A lysine on a loop of the target, a HIT family protein, is the most distinctive residue of this site: a stretch of the starting nanobody's CDR2 gathers around it. Beside it lie a strand, which pairs with the binder's backbone, and a helix, which meets all three CDRs.

Target sequence: MGQLPRGPGHLNIVPKRHVESYIDLTTHENTELHTLSIQASRVLADRFHPDGYTIGINEGRAAGRTIDHLHLHLIPRHQGDVPDPRGGIRHVLPGPSPDKWLS

Starting nanobody: QVQLVESGGGLVQAGGSLRLSCAASGSTSNIIYMGWYRQAPGKQRDFLAVISKGSGMVYADSVKGRFTISRDNAKNTAYLQMNSLKVEDTAVYYCAASRRGIFEFEYWGQGTQVTVSS

Predicted starting complex, target first:
Amino acid sequence: MGQLPRGPGHLNIVPKRHVESYIDLTTHENTELHTLSIQASRVLADRFHPDGYTIGINEGRAAGRTIDHLHLHLIPRHQGDVPDPRGGIRHVLPGPSPDKWLS
Amino acid sequence: QVQLVESGGGLVQAGGSLRLSCAASGSTSNIIYMGWYRQAPGKQRDFLAVISKGSGMVYADSVKGRFTISRDNAKNTAYLQMNSLKVEDTAVYYCAASRRGIFEFEYWGQGTQVTVSS
């Protein structure tokens, strides 16, 4: 998980019920979390004018979860916020650079 | 008309905890979202957390894991449990409420001062 400075609009969307895994969400909980994510994305667009978003869940401690309660991460992205954004979420594992795929 | 009153602020040593409360009164039946913001001296008001009447919450990443928002719908009261407080958490904390969209806050409290000393 990339770390962003305080104030750039990185949000965490969280169910009220203590649920650790996204597969244990009820249909109603899933619907509301996605609705909040969409609504929050619209507000971030108006305030920060991001060039894109990274959206995801760290499922389990092996994926970097530090709090045992489900968090849907909503991370606004800006051109140049990292040196090379190609590959996106695929770079959570160490390995070949993104360019090895293309070459 | 809705009025919001914050309580629970004060002086606390770093590493300590505080629980803020925000009681809503007046025409409260249509309040969908309650949230917390803070403003440090010379800074803009920063979003901390919001809780829906339904099943969801949204947190700023900067306070995730340290702050917990909760809500008692029957009492029209929101809470902010703040743990592992740092000097940087010193600010005036504001409660907000919305009857419409998330972050479309129509009602604001007067604020409560939180001061974290080393």

That lysine is K16, with numbering sequential along each chain and not by an antibody scheme. Every structure and binding effect described here is computed, and none has been measured.

## Positions 52 and 59

Binder S52 hydrogen-bonds to target K16 and E32, while Y59 pairs with the backbone of target N12 and rests on V14. What do S52R and Y59Q do together?

Prediction: Binding is about unchanged, and the start remains the running best. R52 forms a salt bridge with E32, and Q59 adds a hydrogen bond to target H71, but binder K53 loses its bond to K16. The gains and the loss may cancel.

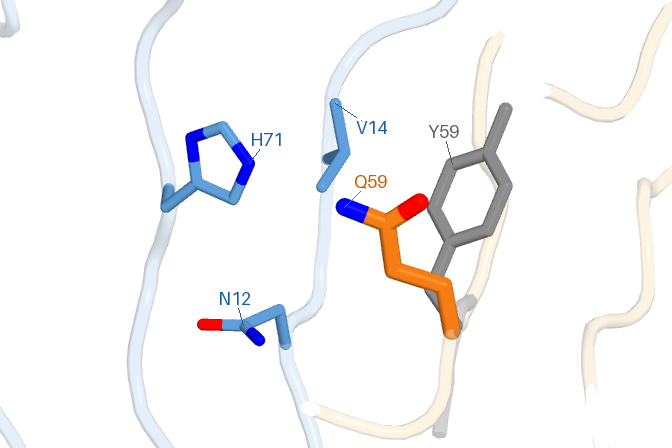
Y59Q beside target N12, V14 and H71, with the old side chain gray, the new one orange and target residues blue. Each close-up shows one of several predicted models, with close polar atoms joined by dashes; the text follows the consensus of the predictions, so the two can differ.

## Lysine at 55

Binder S55 hydrogen-bonds to the target's K16 backbone and to E32. How does S55K fare between these opposite charges?

Prediction: Binding is greatly reduced, and the variant is dropped. No reliable pose emerges, so repulsion from K16 is only a possible cause.

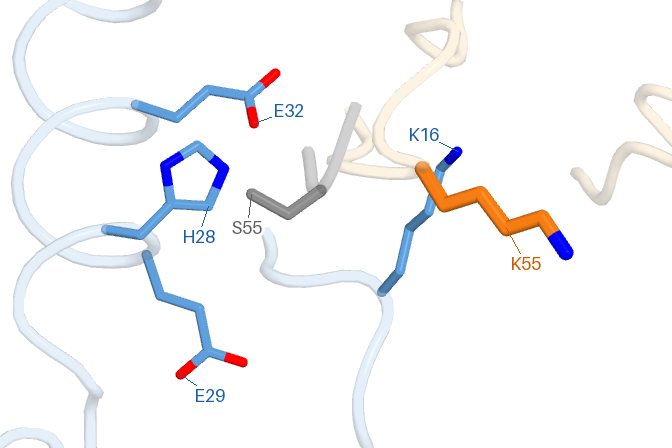
S55K overlaid on the earlier pose, near target K16, H28, E29 and E32.

## Histidine at 58

Binder V58 lies against target L11 and I13. What follows from V58H?

Prediction: Binding is sharply reduced, so valine stays. The binder cannot be placed with confidence, but a polar ring plausibly suits these hydrophobic neighbors poorly.

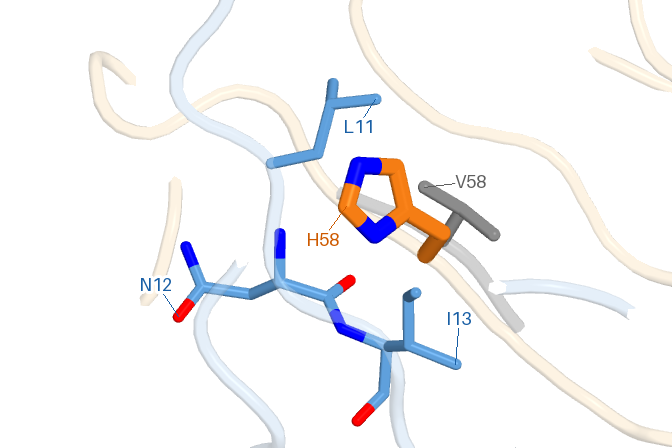
V58H overlaid on the earlier pose, beside target L11, N12 and I13.

## Positions 56 and 102

Binder G56 grazes target V14, K16, E32 and L36, and I102 leans on target Q39. What happens with G56Q and I102Y?

Prediction: The pair greatly reduces binding and is discarded. With no dependable model of the complex, neither substitution can be singled out.

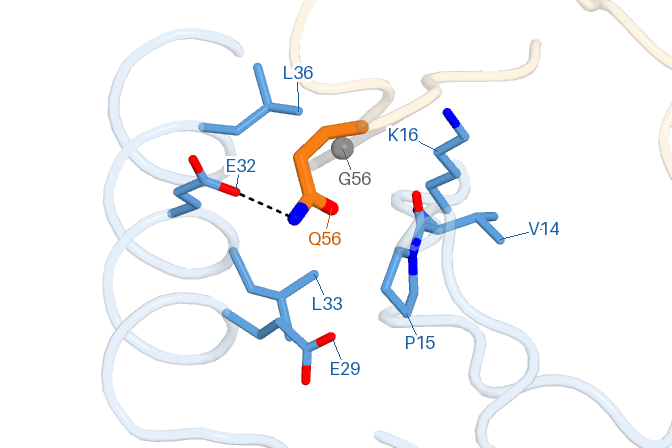
G56Q among target V14, K16, E32 and L36.

## Leucine at 103

In the binder's CDR3, F103 touches target L11, A40 and V43. How does F103L compare?

Prediction: Binding is improved, and this variant becomes the running best. L103 keeps only V43, but binder I102 now reaches target L36, and binder E104 meets V43, though close to the like-charged target D46. Removing the ring may let the loop settle against the helix.

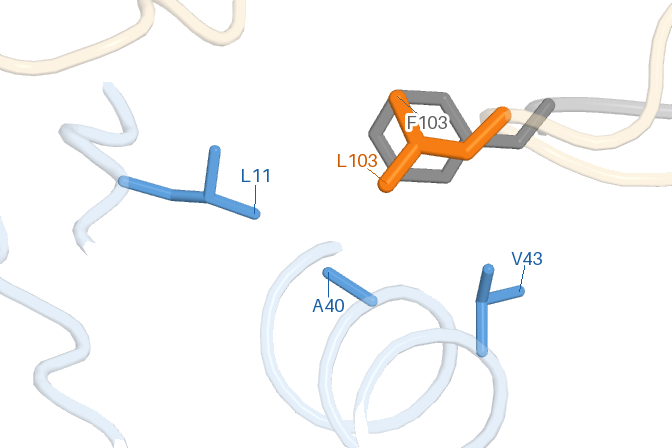
F103L with target L11, A40 and V43.

## Positions 53 and 56

Binder K53 makes a backbone hydrogen bond to target K16, and G56 still makes only glancing contact. What comes of K53L with G56K?

Prediction: Binding is greatly reduced, and neither is kept. The pose is uncertain. Both variants with a long side chain at 56 fare badly, suggesting crowding, although each carries another substitution.

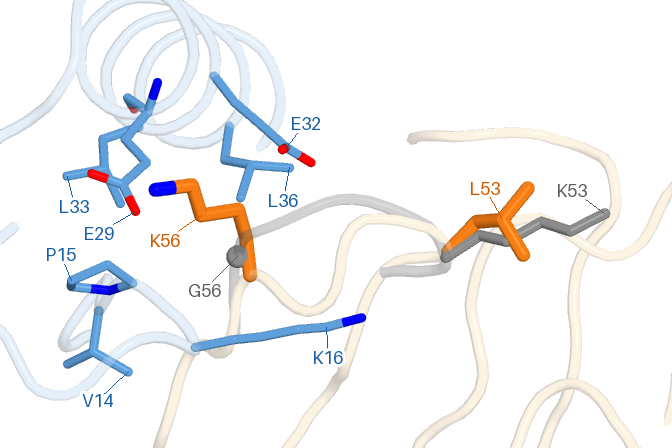
G56K and K53L overlaid on the earlier pose, near target V14, K16, E32 and L36.

## Positions 58 and 103

Binder V58 covers target L11 and I13, and L103 touches target V43. What if both shrink, through V58A and L103V?

Prediction: Binding is essentially unchanged, and the running best stands. A58 scarcely reaches the strand, while V103 moves to target Q39 and R42. Binder Q44 and D46 engage target R47, the latter through a salt bridge, perhaps compensating for the lost packing.

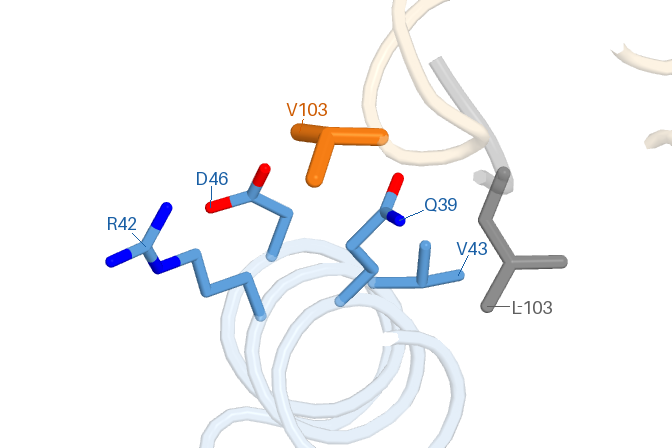
L103V near target Q39, R42, V43 and D46, with the old binder overlaid on the new pose.

## Positions 55 and 103

Binder S55 bonds to target K16 and E32, while L103 sits on target V43. Where do S55G and L103F lead?

Prediction: Binding is reduced, and the pair is set aside. F103 recovers its original contacts, but G55 lacks the serine's hydrogen bonds, and binder I51 and S52 lose contacts with K16. Undoing F103L could explain the decline, and a looser CDR2 may contribute.

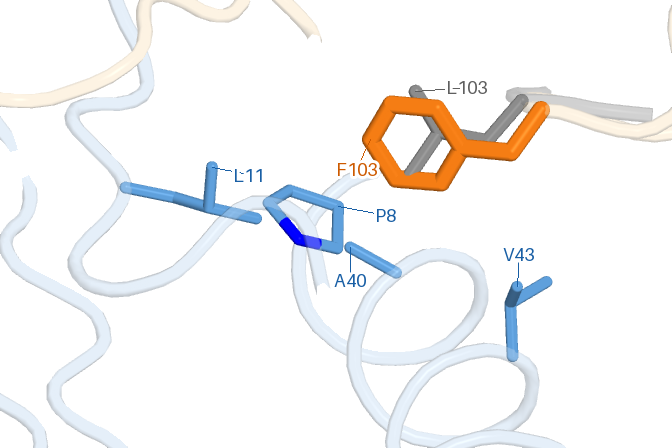
L103F with target P8, L11, A40 and V43.

## Threonine at 56

Binder G56 has no side chain and only brushes target V14, K16, E32 and L36. What does G56T do?

Prediction: This substitution improves binding and joins the running best. T56 hydrogen-bonds to E32 and nestles against E32 and L36, although binder I51, S52 and K53 give up contacts with K16. Threonine seems to suit a small space with mixed chemistry, offering a hydroxyl to the carboxylate and a methyl to the leucine.

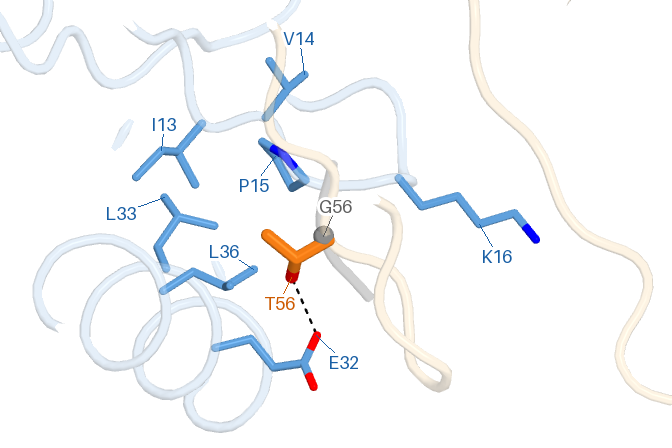
G56T among target V14, K16, E32, L33 and L36.

## Threonine at 52

Binder S52 still hydrogen-bonds to target E32. What is the effect of S52T?

Prediction: Binding is about unchanged, so serine stays. T52 keeps the bond and adds packing against target E32 and L36, while binder I102 loses L36, possibly an even exchange.

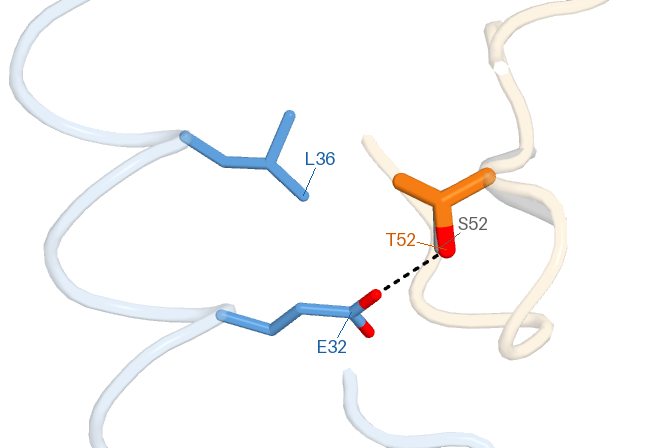
S52T beside target E32 and L36.

## Methionine at 103

Binder L103 rests on target V43. How does the longer side chain of L103M fare?

Prediction: Binding comes out roughly unchanged, and leucine is retained. M103 reaches target L11, A40 and V43 and makes a backbone hydrogen bond to R47. However, binder V58 and I102 lose target L36, which may offset those gains.

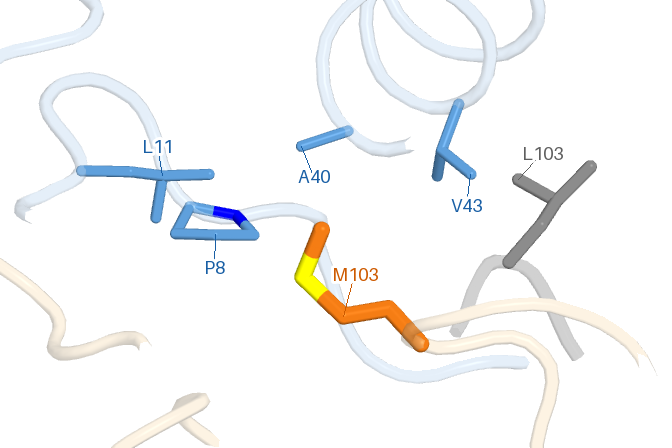
L103M near target P8, L11, A40 and V43, with the old binder overlaid on the new pose.

## Positions 55 and 57

Binder S55 now lies against target K16, while M57 touches target V14 and pairs with its backbone. What do S55V and M57W bring?

Prediction: They leave binding about unchanged and are not carried forward. V55 makes backbone hydrogen bonds to target K16 and E32 and contacts H28, E29 and E32. W57 preserves the strand pairing. Binder K64 loses its packing with target N12 and H71, perhaps balancing the additions.

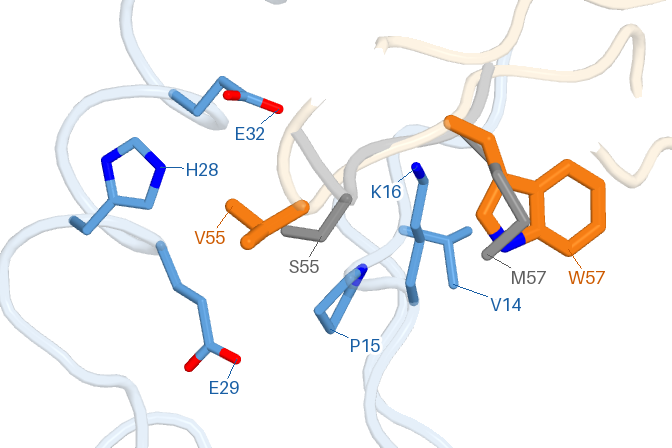
S55V and M57W with target V14, K16, H28, E29 and E32.

## Positions 58 and 102

Binder V58 contacts target L11, I13 and L36, and I102 spans target L36, Q39, A40 and V43. What results from V58I and I102L?

Prediction: Binding is improved, and both enter the running best. I58 covers L11 and I13, L102 touches Q39 and A40, and binder K64 gains target I67. The substituted residues lose partners, so the contacts do not readily explain the gain, and neither can take sole credit.

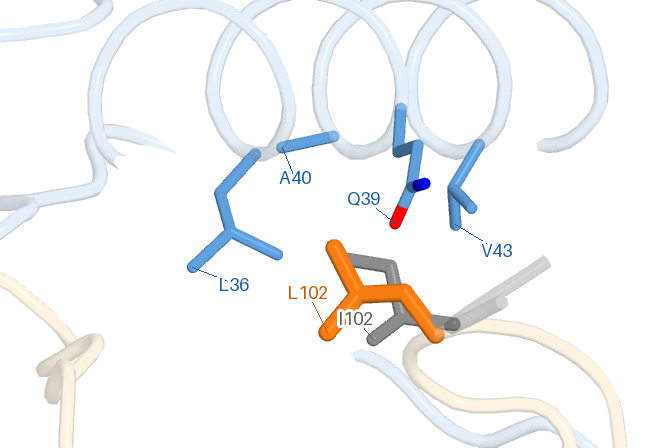
I102L against target L36, Q39, A40 and V43.

## Phenylalanine at 59

Binder Y59 pairs with the backbone of target N12 and leans on V14. Does removing its hydroxyl through Y59F matter?

Prediction: Binding is effectively unchanged, and tyrosine stays. F59 makes the same contacts, suggesting that the hydroxyl contributes little.

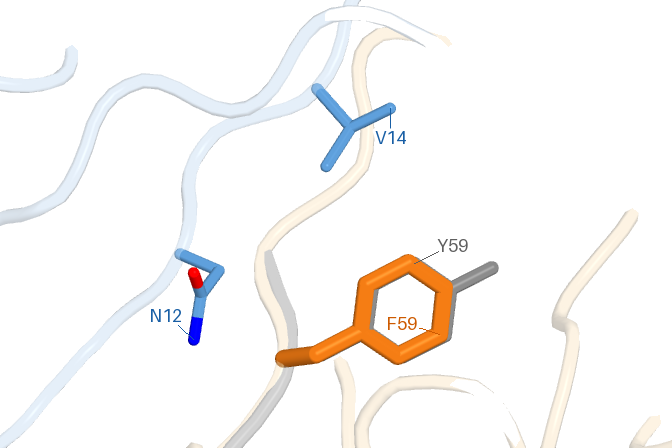
Y59F beside target N12 and V14.

## Positions 55 and 102

Binder S55 touches target K16, and L102 meets target Q39 and A40. What happens when one grows and the other shrinks, with S55W and L102V?

Prediction: Improved binding makes this variant the running best. W55 lies across target H28, E29 and E32, with backbone hydrogen bonds to K16 and E32, and V102 contacts target L36 and Q39. Binder I51, S52 and K53 regain K16, while Y33 loses its bond to Q39. The broad indole may brace CDR2 against the helix, but its share cannot be separated from the valine's.

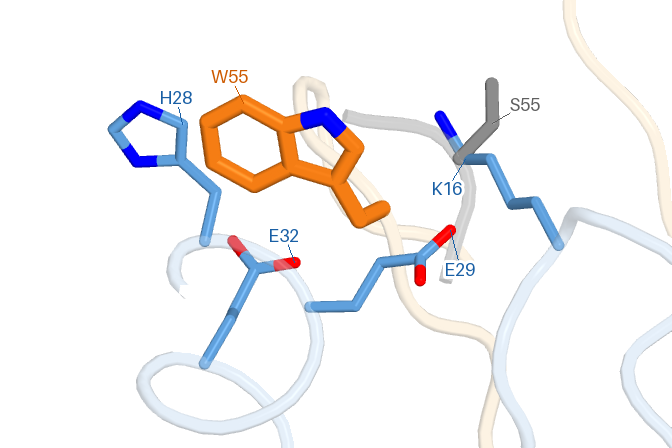
S55W near target K16, H28, E29 and E32, with the old binder overlaid on the new pose.

## Proline at 54

Binder G54 makes a backbone hydrogen bond to target K16. How does the loop respond to G54P?

Prediction: Binding is greatly reduced, so glycine remains. P54 loses the bond and only skims target K16 and E32. Proline has no amide hydrogen and restricts backbone angles, and either property could disrupt this turn.

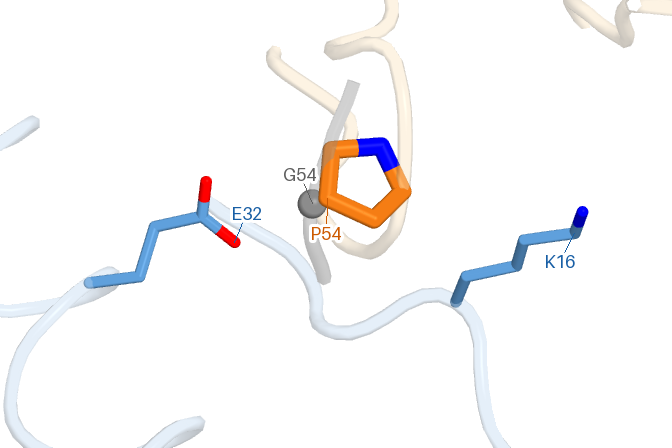
G54P beside target K16 and E32.

## Asparagine at 59

Binder Y59 now holds the target through its backbone pairing with N12. What does Y59N change?

Prediction: Binding is reduced, and the running best keeps tyrosine. The pose shifts, leaving N59 unpaired and in faint contact with target P8, H10 and L11, while binder S52 loses its bond to target E32. Since phenylalanine is tolerated, as is glutamine alongside S52R, asparagine may be too short or too poor a strand former to hold this segment in place.

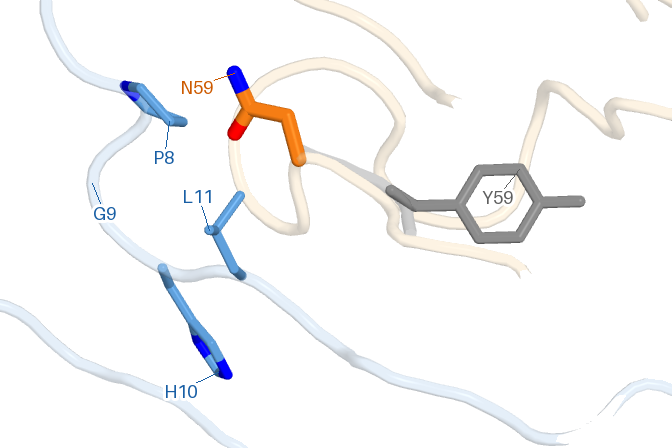
Y59N near target P8, G9, H10 and L11, with the old binder overlaid on the new pose.

## What this target wants

The best design overall carries S55W, T56 from G56T, V58I, I102V and F103L, and its predicted binding is greatly improved over the start, with a confidently modelled interface.

Final sequence: QVQLVESGGGLVQAGGSLRLSCAASGSTSNIIYMGWYRQAPGKQRDFLAVISKGWTMIYADSVKGRFTISRDNAKNTAYLQMNSLKVEDTAVYYCAASRRGVLEFEYWGQGTQVTVSS

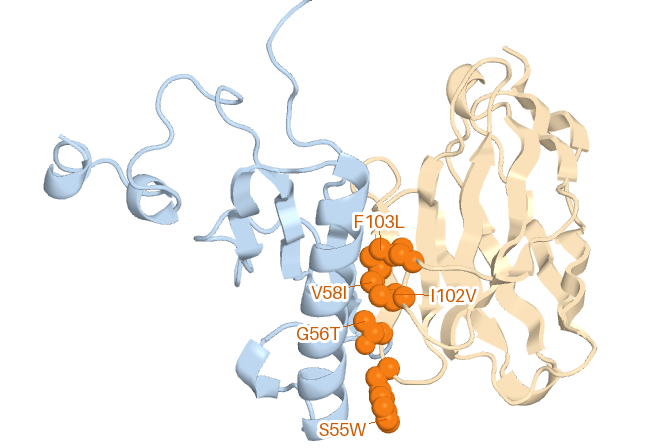
The whole final complex, with the target pale blue, the binder pale orange and side chains that differ from the start as orange spheres.

The predictions favor a binder whose backbone follows the target's strand and its flanking loops, with binder positions 55, 57, 59 and 61 pairing with target K16, V14, N12 and H10. Around target K16 and E32, they favor glycine at 54, a hydrogen-bond donor at 52 and a compact threonine at 56. Position 55 has room for tryptophan, favored together with valine at 102.

Elsewhere, predicted binding is best with aliphatic side chains: isoleucine at 58 over target L11 and I13, valine at 102 against L36 and Q39, and leucine at 103 against A40 and V43, where methionine does about as well.

The predictions argue against proline at 54, lysine at 55, histidine at 58 and asparagine at 59, and they prefer leucine to phenylalanine at 103. Long side chains at 56 are also suspect, though seen only in paired substitutions. Added contacts alone are a poor guide, because a gain at one position often comes with a loss at another.